Exploring a minibinder's interface with ribosomal protein S16

The target was 40S ribosomal protein S16 from Lotharella, or possibly one domain of it: MNFQTHGREKNSHAISTCTKGRFSLKVNGFSVNQIKPNIIRDKILEPFYILGVDKKIPLKIKIYVKGGGQVSRIYAIRQALSKSLLYYFKKFSDLIYQFQIKYKFLKFDKNLLYNSHKFKEPKKFGGKGARARFQKSYR

The starting design was a minibinder of 81 residues: DEESEKIKEILFKIAEKLLKIARKIQREIKKSDGEEAKKLKRILKIVARAILSTLMILAEMSGFHDDFEEDYLEEIDKEDQ

Predicted structure:
């Protein structure tokens, strides 16, 4: 199993690359446990806290983030991580649990999965992949 | 606006209740067999579609760009057995 998700906040871009294996979470090559101060680390880990999951999910998560300021990078990382967790459970949990995850994320902070900032206009090509699957599958 | 936020609050409450009902039905399915399990699975499918619709509306009201709607509809239909 190998997949990527993307998180963005302002000019910050995070790419989460997930592979099957013993749980680990690294940001720009460093373990999340090395991130200081603890309040920043806890902000990044919010998706885990919201779901109430132990960090024993069998995923190696490598996040590469660049651009923007420190705060926007934290939110980009958090979004990439949230999408990675959603994708993982989409493949490996029952449908009602997947709905519960969506509910919890939407209720806590919609920015975990969605951007309200300025990026809705370029969906003519690269962003239409989901729409294409939606139209094909629904019909 | 204020009316939109009231609608969101109501929809979140509906989704919460439907999720609780769905989990209860799942537990009853595990305790049952044969025709009772089949009936409960049909009910669960109806509840799942209601949950999906509610979450889709909430996401759209929040300005979402998300691909999960179609995949879940197909998954619900596949769980029809």
């Amino acid at each position: 199993m190998n997949f990527q998700t993307h998180g963005r906040e302002k000019n910050s871009h995070a790419i989460s690359t997930c592979t099957k294996g013993r749980f680990s979470l690294k940001v720009n090559g460093f373990s999340v446990n090395q991130i200081k101060p603890n309040i920043i680390r806890d902000k990044i880990l919010e998706p885990f806290y919201i779901l109430g999951v132990d960090k024993k999910i069998p995923l190696k998560i490598k996040i590469y983030v660049k651009g923007g300021g420190q705060v926007s990078r934290i939110y980009a990382i958090r979004q990439a991580l949230s999408k990675s967790l959603l994708y993982y459970f989409k493949k490996f949990s029952d449908l009602i649990y997947q709905f519960q995850i969506k509910y919890k994320f939407l209720k806590f902070d919609k920015n975990l999965l969605y951007n309200s900032h300025k990026f809705k206009e370029p969906k003519k090509f690269g962003g239409k992949g989901a729409r294409a699957r939606f139209q094909k599958s629904y019909r | 606006d204020e009316e939109s936020e009231k609608i969101k609050e109501i929809l979140f409450k509906i989704a919460e209740k439907l999720l609780k009902i769905a989990r209860k039905i799942q537990r009853e399915i595990k305790k049952s067999d044969g025709e009772e399990a089949k009936k409960l699975k049909r009910i669960l499918k109806i509840v799942a579609r209601a949950i999906l619709s509610t979450l889709m509306i909430l996401a759209e009201m929040s300005g979402f760009h998300d691909d999960f709607e179609e995949d879940y509809l197909e998954e619900i239909d596949k769980e029809d057995q």

The site centred on a target helix displaying L95, I96, F99, Y103 and L106, a hydrophobic strip bordered by K90, K102, K107 and K110, with Y114 and N115 in a nearby loop. The binder covered the strip with three helices, and the loop between its second and third helices reached target Y114. All structures and binding effects described here were computed, not measured. Each step mutated the current lead, meaning the best design up to that point.

The first step combined L19I and R23H in helix 1 with E75D in helix 3, and predicted affinity stayed about level. I19 lost touch with target F99, and the shorter D75 only grazed target L95. H23 still met target I96 but gave up the arginine's salt bridge to D94 and hydrogen bond to Q100, suggesting that neither was essential. The starting design remained the lead.

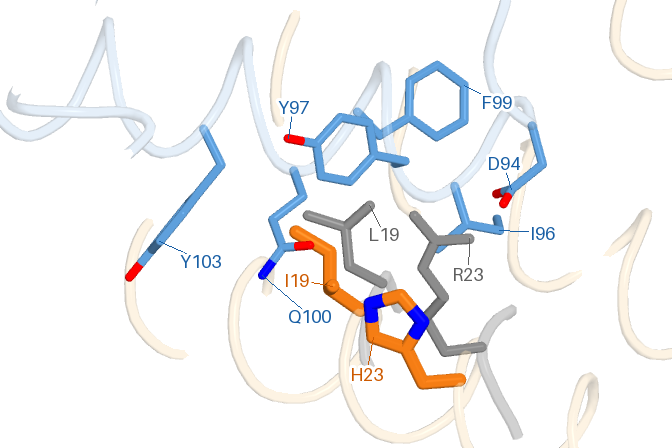
L19I and R23H near target D94, I96, F99 and Q100, with old side chains in gray, new ones in orange and target residues in blue. Each close-up shows one of several predicted models, with close polar atoms joined by dashes; the description keeps to bonds found in a majority of the models.

With L58A in helix 2 and E74Q and I76M in helix 3, computed binding went down. A58 lost the leucine's faint contact with target L106, position 74 stayed off the interface, and M76 met target L95 as the isoleucine had. These modest differences do not clearly explain the decline.

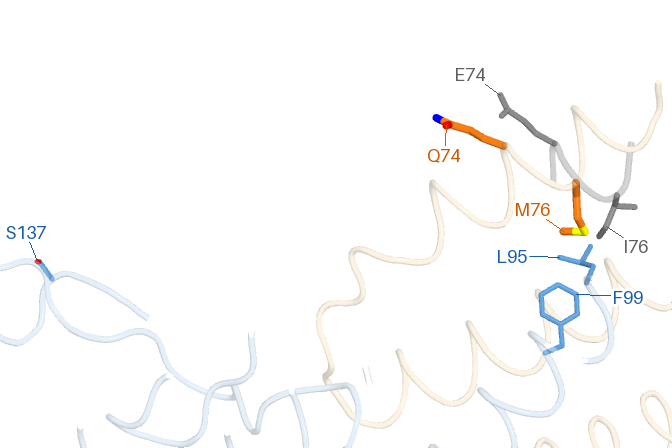
I76M and E74Q, with target L95, F99 and S137.

Next came L52D in helix 2 with F68W and E70S in helix 3, which left the modelled interaction about as strong as before. The binder shifted, and W68 lay against target K83, L86 and L113 instead of K102. D52 remained beside target F99, normally a poor setting for a charge, so gains and losses may have cancelled. The mutations were not kept.

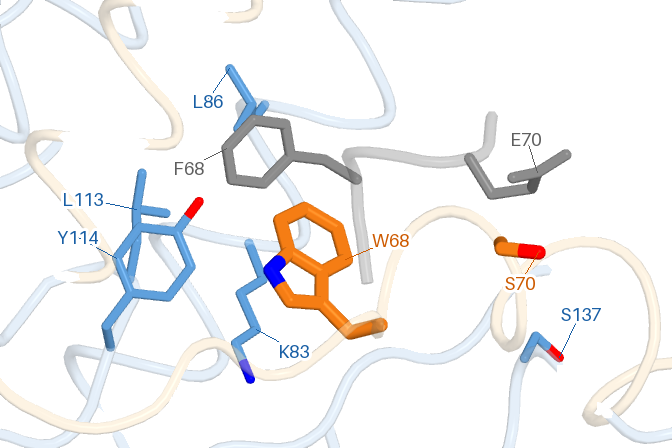
F68W and E70S with target K83, L86 and L113, the old binder overlaid on the new pose.

A22F in helix 1, H65L in the loop and Y72V in helix 3 made predicted affinity fall sharply. The variant could not be placed reliably on the target, leaving only the old contacts as clues. A22 had sat against target I96, where a phenylalanine may not fit, and Y72 had covered target L95, Q98 and F99, a span probably beyond a valine.

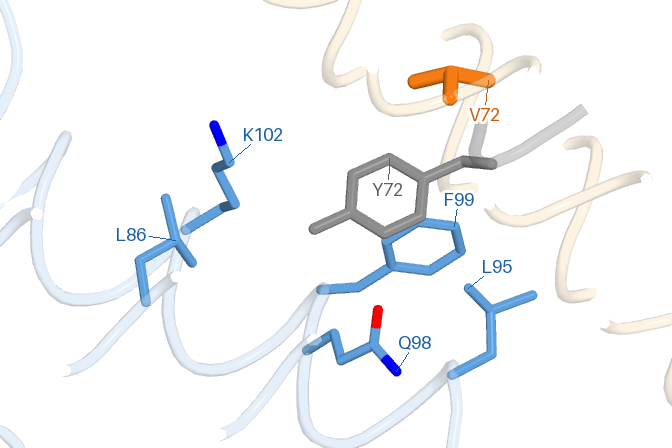
Y72V overlaid on the earlier design's pose, with target L95, Q98 and F99.

A variant carrying F12E in helix 1, A59G in helix 2 and E70M in helix 3 was predicted to bind more weakly. The F12 ring had rested on target Y103, L106 and K107, whereas glutamate reached only Y103. Binder E16 picked up a salt bridge to target K107, but the lost hydrophobic cover, or a helix loosened by glycine, may have outweighed it.

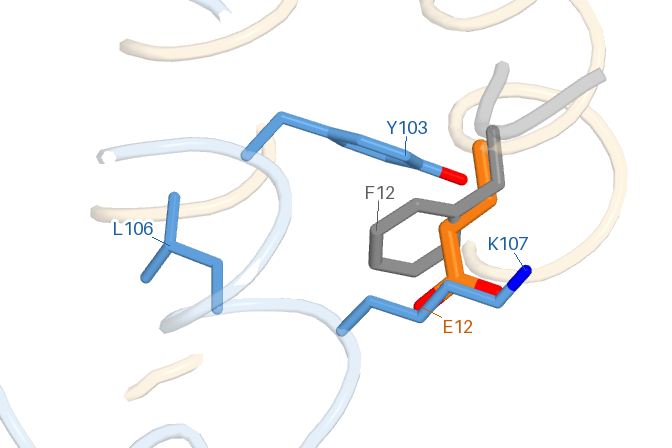
F12E beside target Y103, L106 and K107.

Computed binding hardly moved with S62H in helix 2 and E70L and D71N in helix 3. Histidine leaned on target K110 just as serine had, L70 made no lasting contact, and N71 only brushed target K90. The starting design stayed in place.

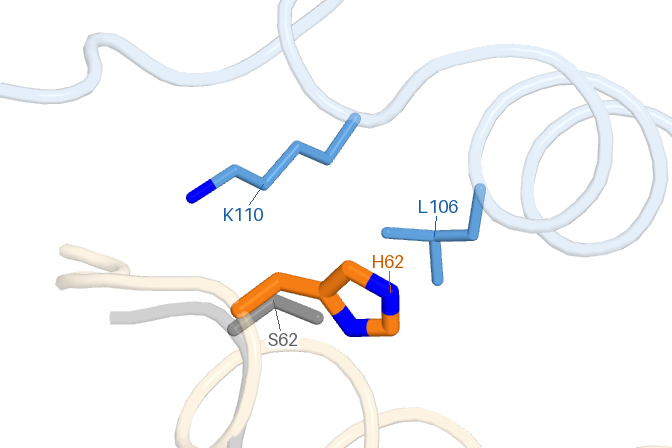
S62H with target L106 and K110.

The single loop mutation F64E made the modelled interaction stronger. Phenylalanine had lain against target Y114. In a shifted pose, glutamate formed a salt bridge with target R8, and its backbone hydrogen-bonded to the backbone of target N115. An acidic residue seemed to suit this basic edge of the site, even though binder D66 lost its salt bridge to target K102. This variant became the current lead.

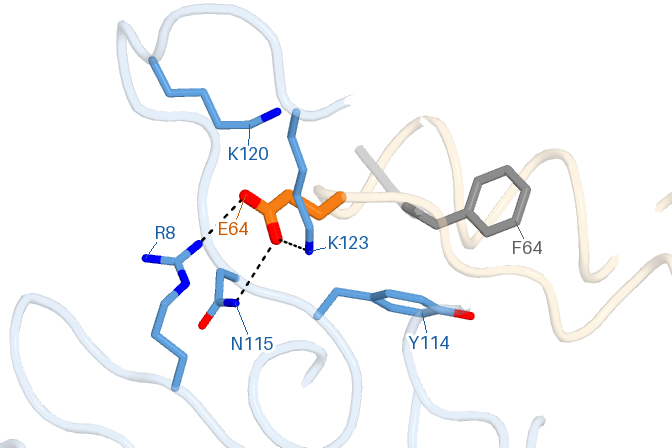
F64E among target R8, Y114 and N115.

On that background, R23W in helix 1, I51G in helix 2 and D66M in the loop lowered predicted affinity. W23 kept a hydrogen bond to target Q100 and M66 reached target Y114, but G51 all but lost the isoleucine's contact with target F99. The binder also moved, breaking a salt bridge between its D71 and target K90. Stripping a side chain from the hydrophobic centre is a plausible cause, though it was not tried alone.

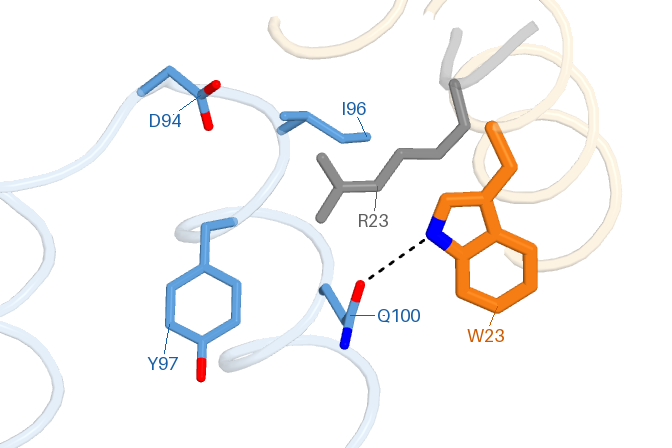
R23W near target D94, I96, Y97 and Q100.

Combining A22W and R23K in helix 1 with A48Q in helix 2 gave a design expected to be a far weaker binder. No trustworthy model of the complex emerged. Both alanines had been close to target I96, and this was again a large ring at position 22, so crowding is a reasonable guess.

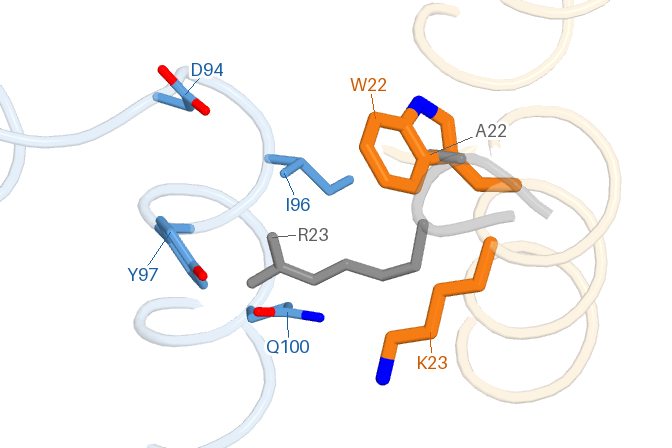
R23K and A22W, with target D94, I96, Y97 and Q100.

Shortening a loop side chain with E64D left computed binding essentially unchanged. Aspartate preserved the backbone hydrogen bond with target N115 but not the salt bridge to R8, which suggests that the bridge was not the main benefit of F64E. The current lead kept its glutamate.

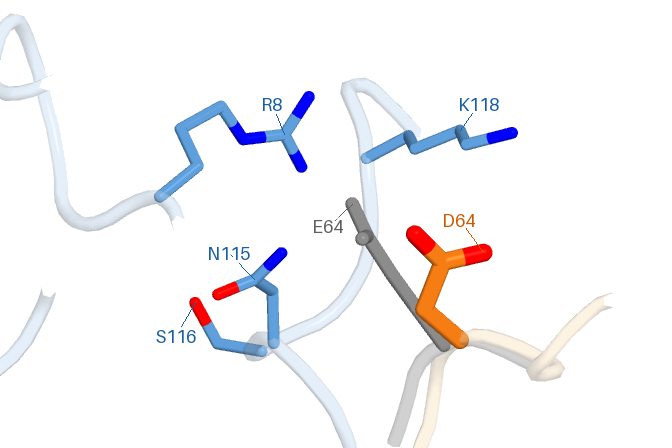
E64D with target R8 and N115, the old binder superimposed on the new pose.

The modelled interaction got weaker with L55F in helix 2, D67P in the loop and Y72L in helix 3. The larger F55 extended to target L106, but the pose changed, and L72 met target K90 where tyrosine had covered L95 and F99. Binder A15 also parted from target Y103. Extra contact at one position may have come at the expense of the overall fit.

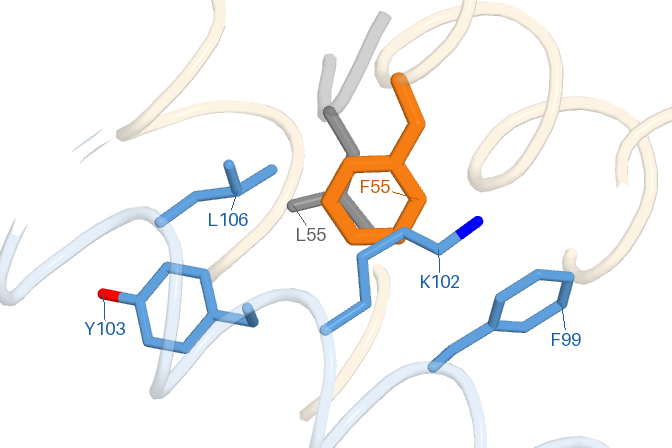
L55F against target F99, K102, Y103 and L106.

E75D, now tried alone in helix 3, made no real difference to predicted affinity and was not retained. As before, the shorter side chain only skimmed target K90 and L95, so the glutamate's closer contact with L95 appeared to contribute little.

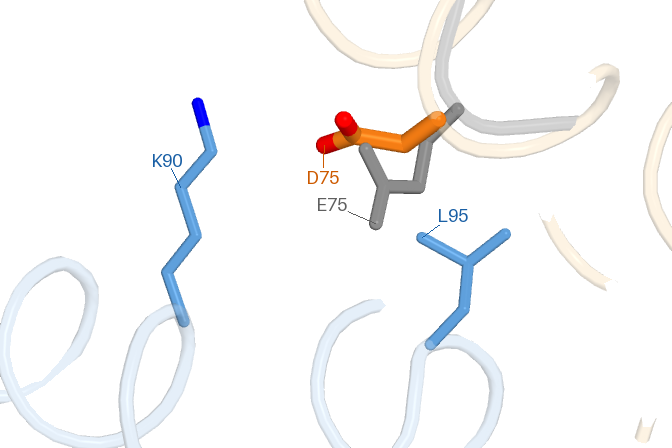
E75D beside target K90 and L95.

With R23Y in helix 1, E60N in helix 2 and D67P in the loop, the design was predicted to bind more tightly. Y23 traded a hydrogen bond to target Q100 for packing against I96 and Q100. N60 and P67 had little or no contact with the target, but neighbouring D66 regained its salt bridge to target K102 and hydrogen bond to Y114. The ring may suit the hydrophobic strip, and proline may steady the loop, though D67P had also appeared in a losing variant. All three entered the current lead, their separate effects unknown.

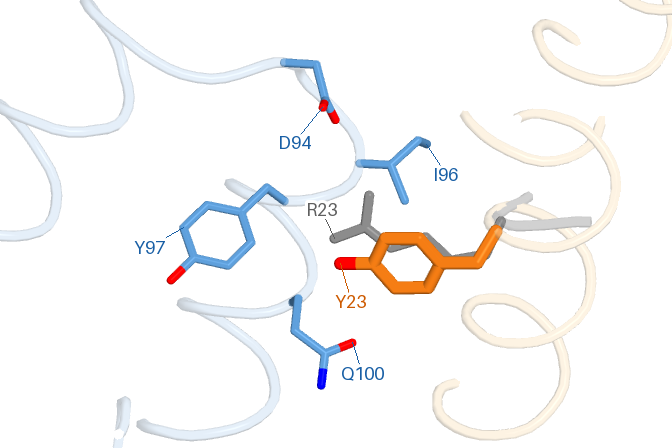
R23Y with target D94, I96, Y97 and Q100.

The loop mutation H65E left the modelled interaction much as it was. Histidine had made no stable contact and glutamate merely grazed target Y114, so extra negative charge apparently did not help everywhere in the loop. H65 stayed.

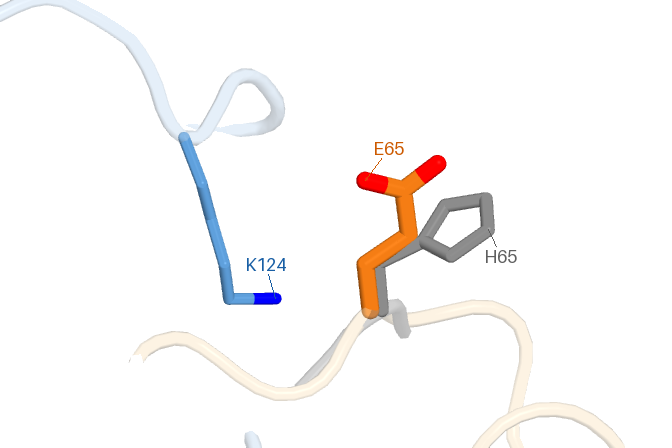
H65E and target K124, with the old binder overlaid on the new pose.

Computed binding went down steeply with L52V and L55M in helix 2 and E64L in the loop. V52 still touched target F99, but M55 left that ring while adding K102 and L106. E64, which in the current lead lay against target Y114 and N115, gave way to a leucine that met K110 and Y114. Losing cover on F99 and putting a hydrophobic residue back at binder position 64 could both have contributed.

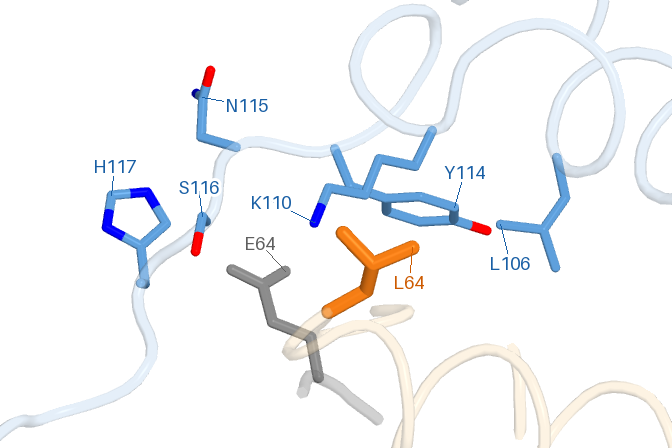
E64L among target K110, Y114 and N115.

A50S in helix 2 was then joined by F68D and E79I in helix 3, and predicted affinity rose. F68 had only brushed target K90, whereas D68 formed a salt bridge with it. S50 stayed clear of the target, and I79 made marginal contact with target L95. The new charge pair is the likeliest explanation, although no variant isolated it. All three mutations were carried forward.

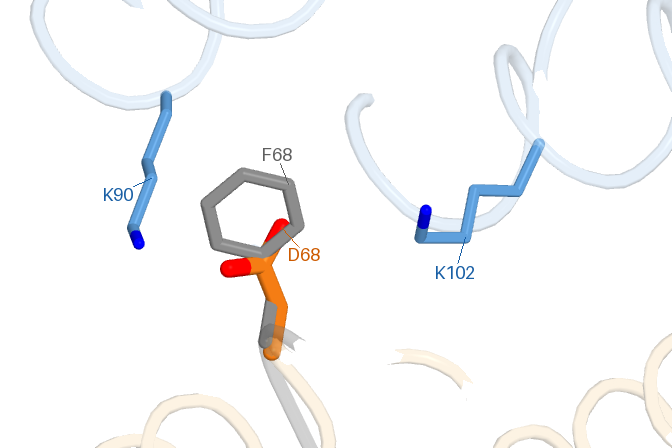
F68D with target K90 and K102.

Mutating each helix in turn, with F12W, A48P and Y72F together, gave a design predicted to bind much more weakly. W12 kept the same target neighbours, while F72 lost target K102. The binder shifted, separating its L55 from target F99 and its Y23 from target Q100. P48 did touch F99, but proline interrupts helical hydrogen bonding and may have distorted helix 2.

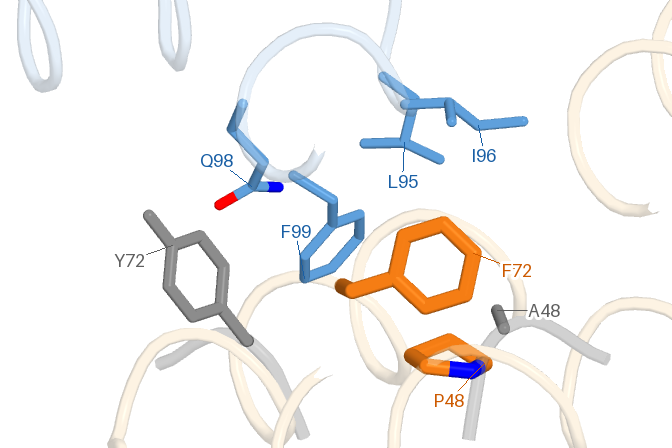
Y72F and A48P near target L95, I96 and F99, the old binder superimposed on the new pose.

I10R in helix 1 left predicted affinity about the same. Neither side chain made lasting contact with the target, consistent with a position outside the interface, and the mutation was not adopted.

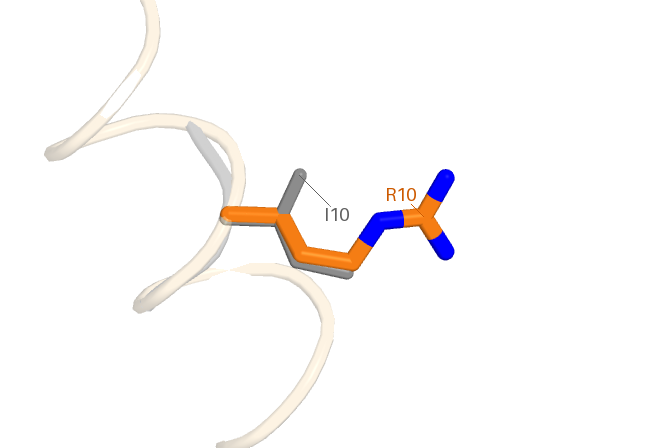
I10R with the old binder overlaid on the new pose and no target residue near enough to show.

The best design overall carried R23Y, A50S, E60N, F64E, D67P, F68D and E79I, and was expected to be a far stronger binder than the start: DEESEKIKEILFKIAEKLLKIAYKIQREIKKSDGEEAKKLKRILKIVARSILSTLMILANMSGEHDPDEEDYLEEIDKIDQ

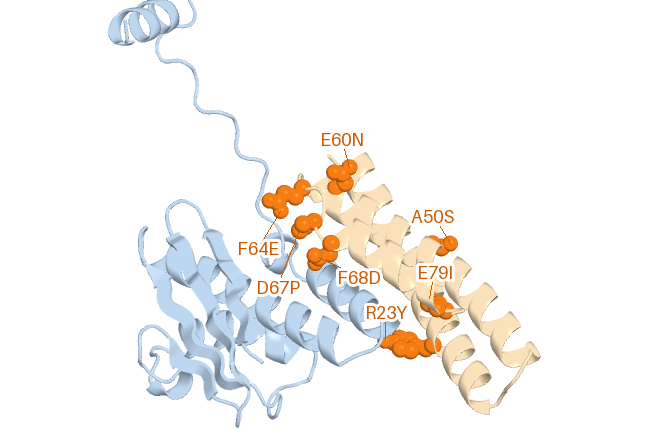
The final complex, with the target in pale blue, the binder in pale orange and side chains that differ from the start as orange spheres.

For this target, the predictions favor close hydrophobic cover over the central helix. Binder F12, A15 and L19 gathered around target Y103, while binder I51, L52, L55 and Y72 covered target F99, with Y72 and I76 also reaching L95. Target I96 was met by a small alanine at binder position 22 and a tyrosine at 23. Every variant that changed F12, A22, A48, I51, L55 or Y72 had lower computed binding, though always alongside other mutations. Position 52 was more forgiving, accepting aspartate in one combination.

Around that centre, the predictions favor acidic side chains at particular places: glutamate or aspartate at binder position 64 beside target N115, D66 facing target K102 and Y114, and D68 and D71 facing target K90. Only the gain at position 64 was shown by a single mutation. They argue against large rings at 22, a hydrophobic residue at 64, glycine or proline within helix 2, and changes that pull binder positions 51 or 55 away from target F99.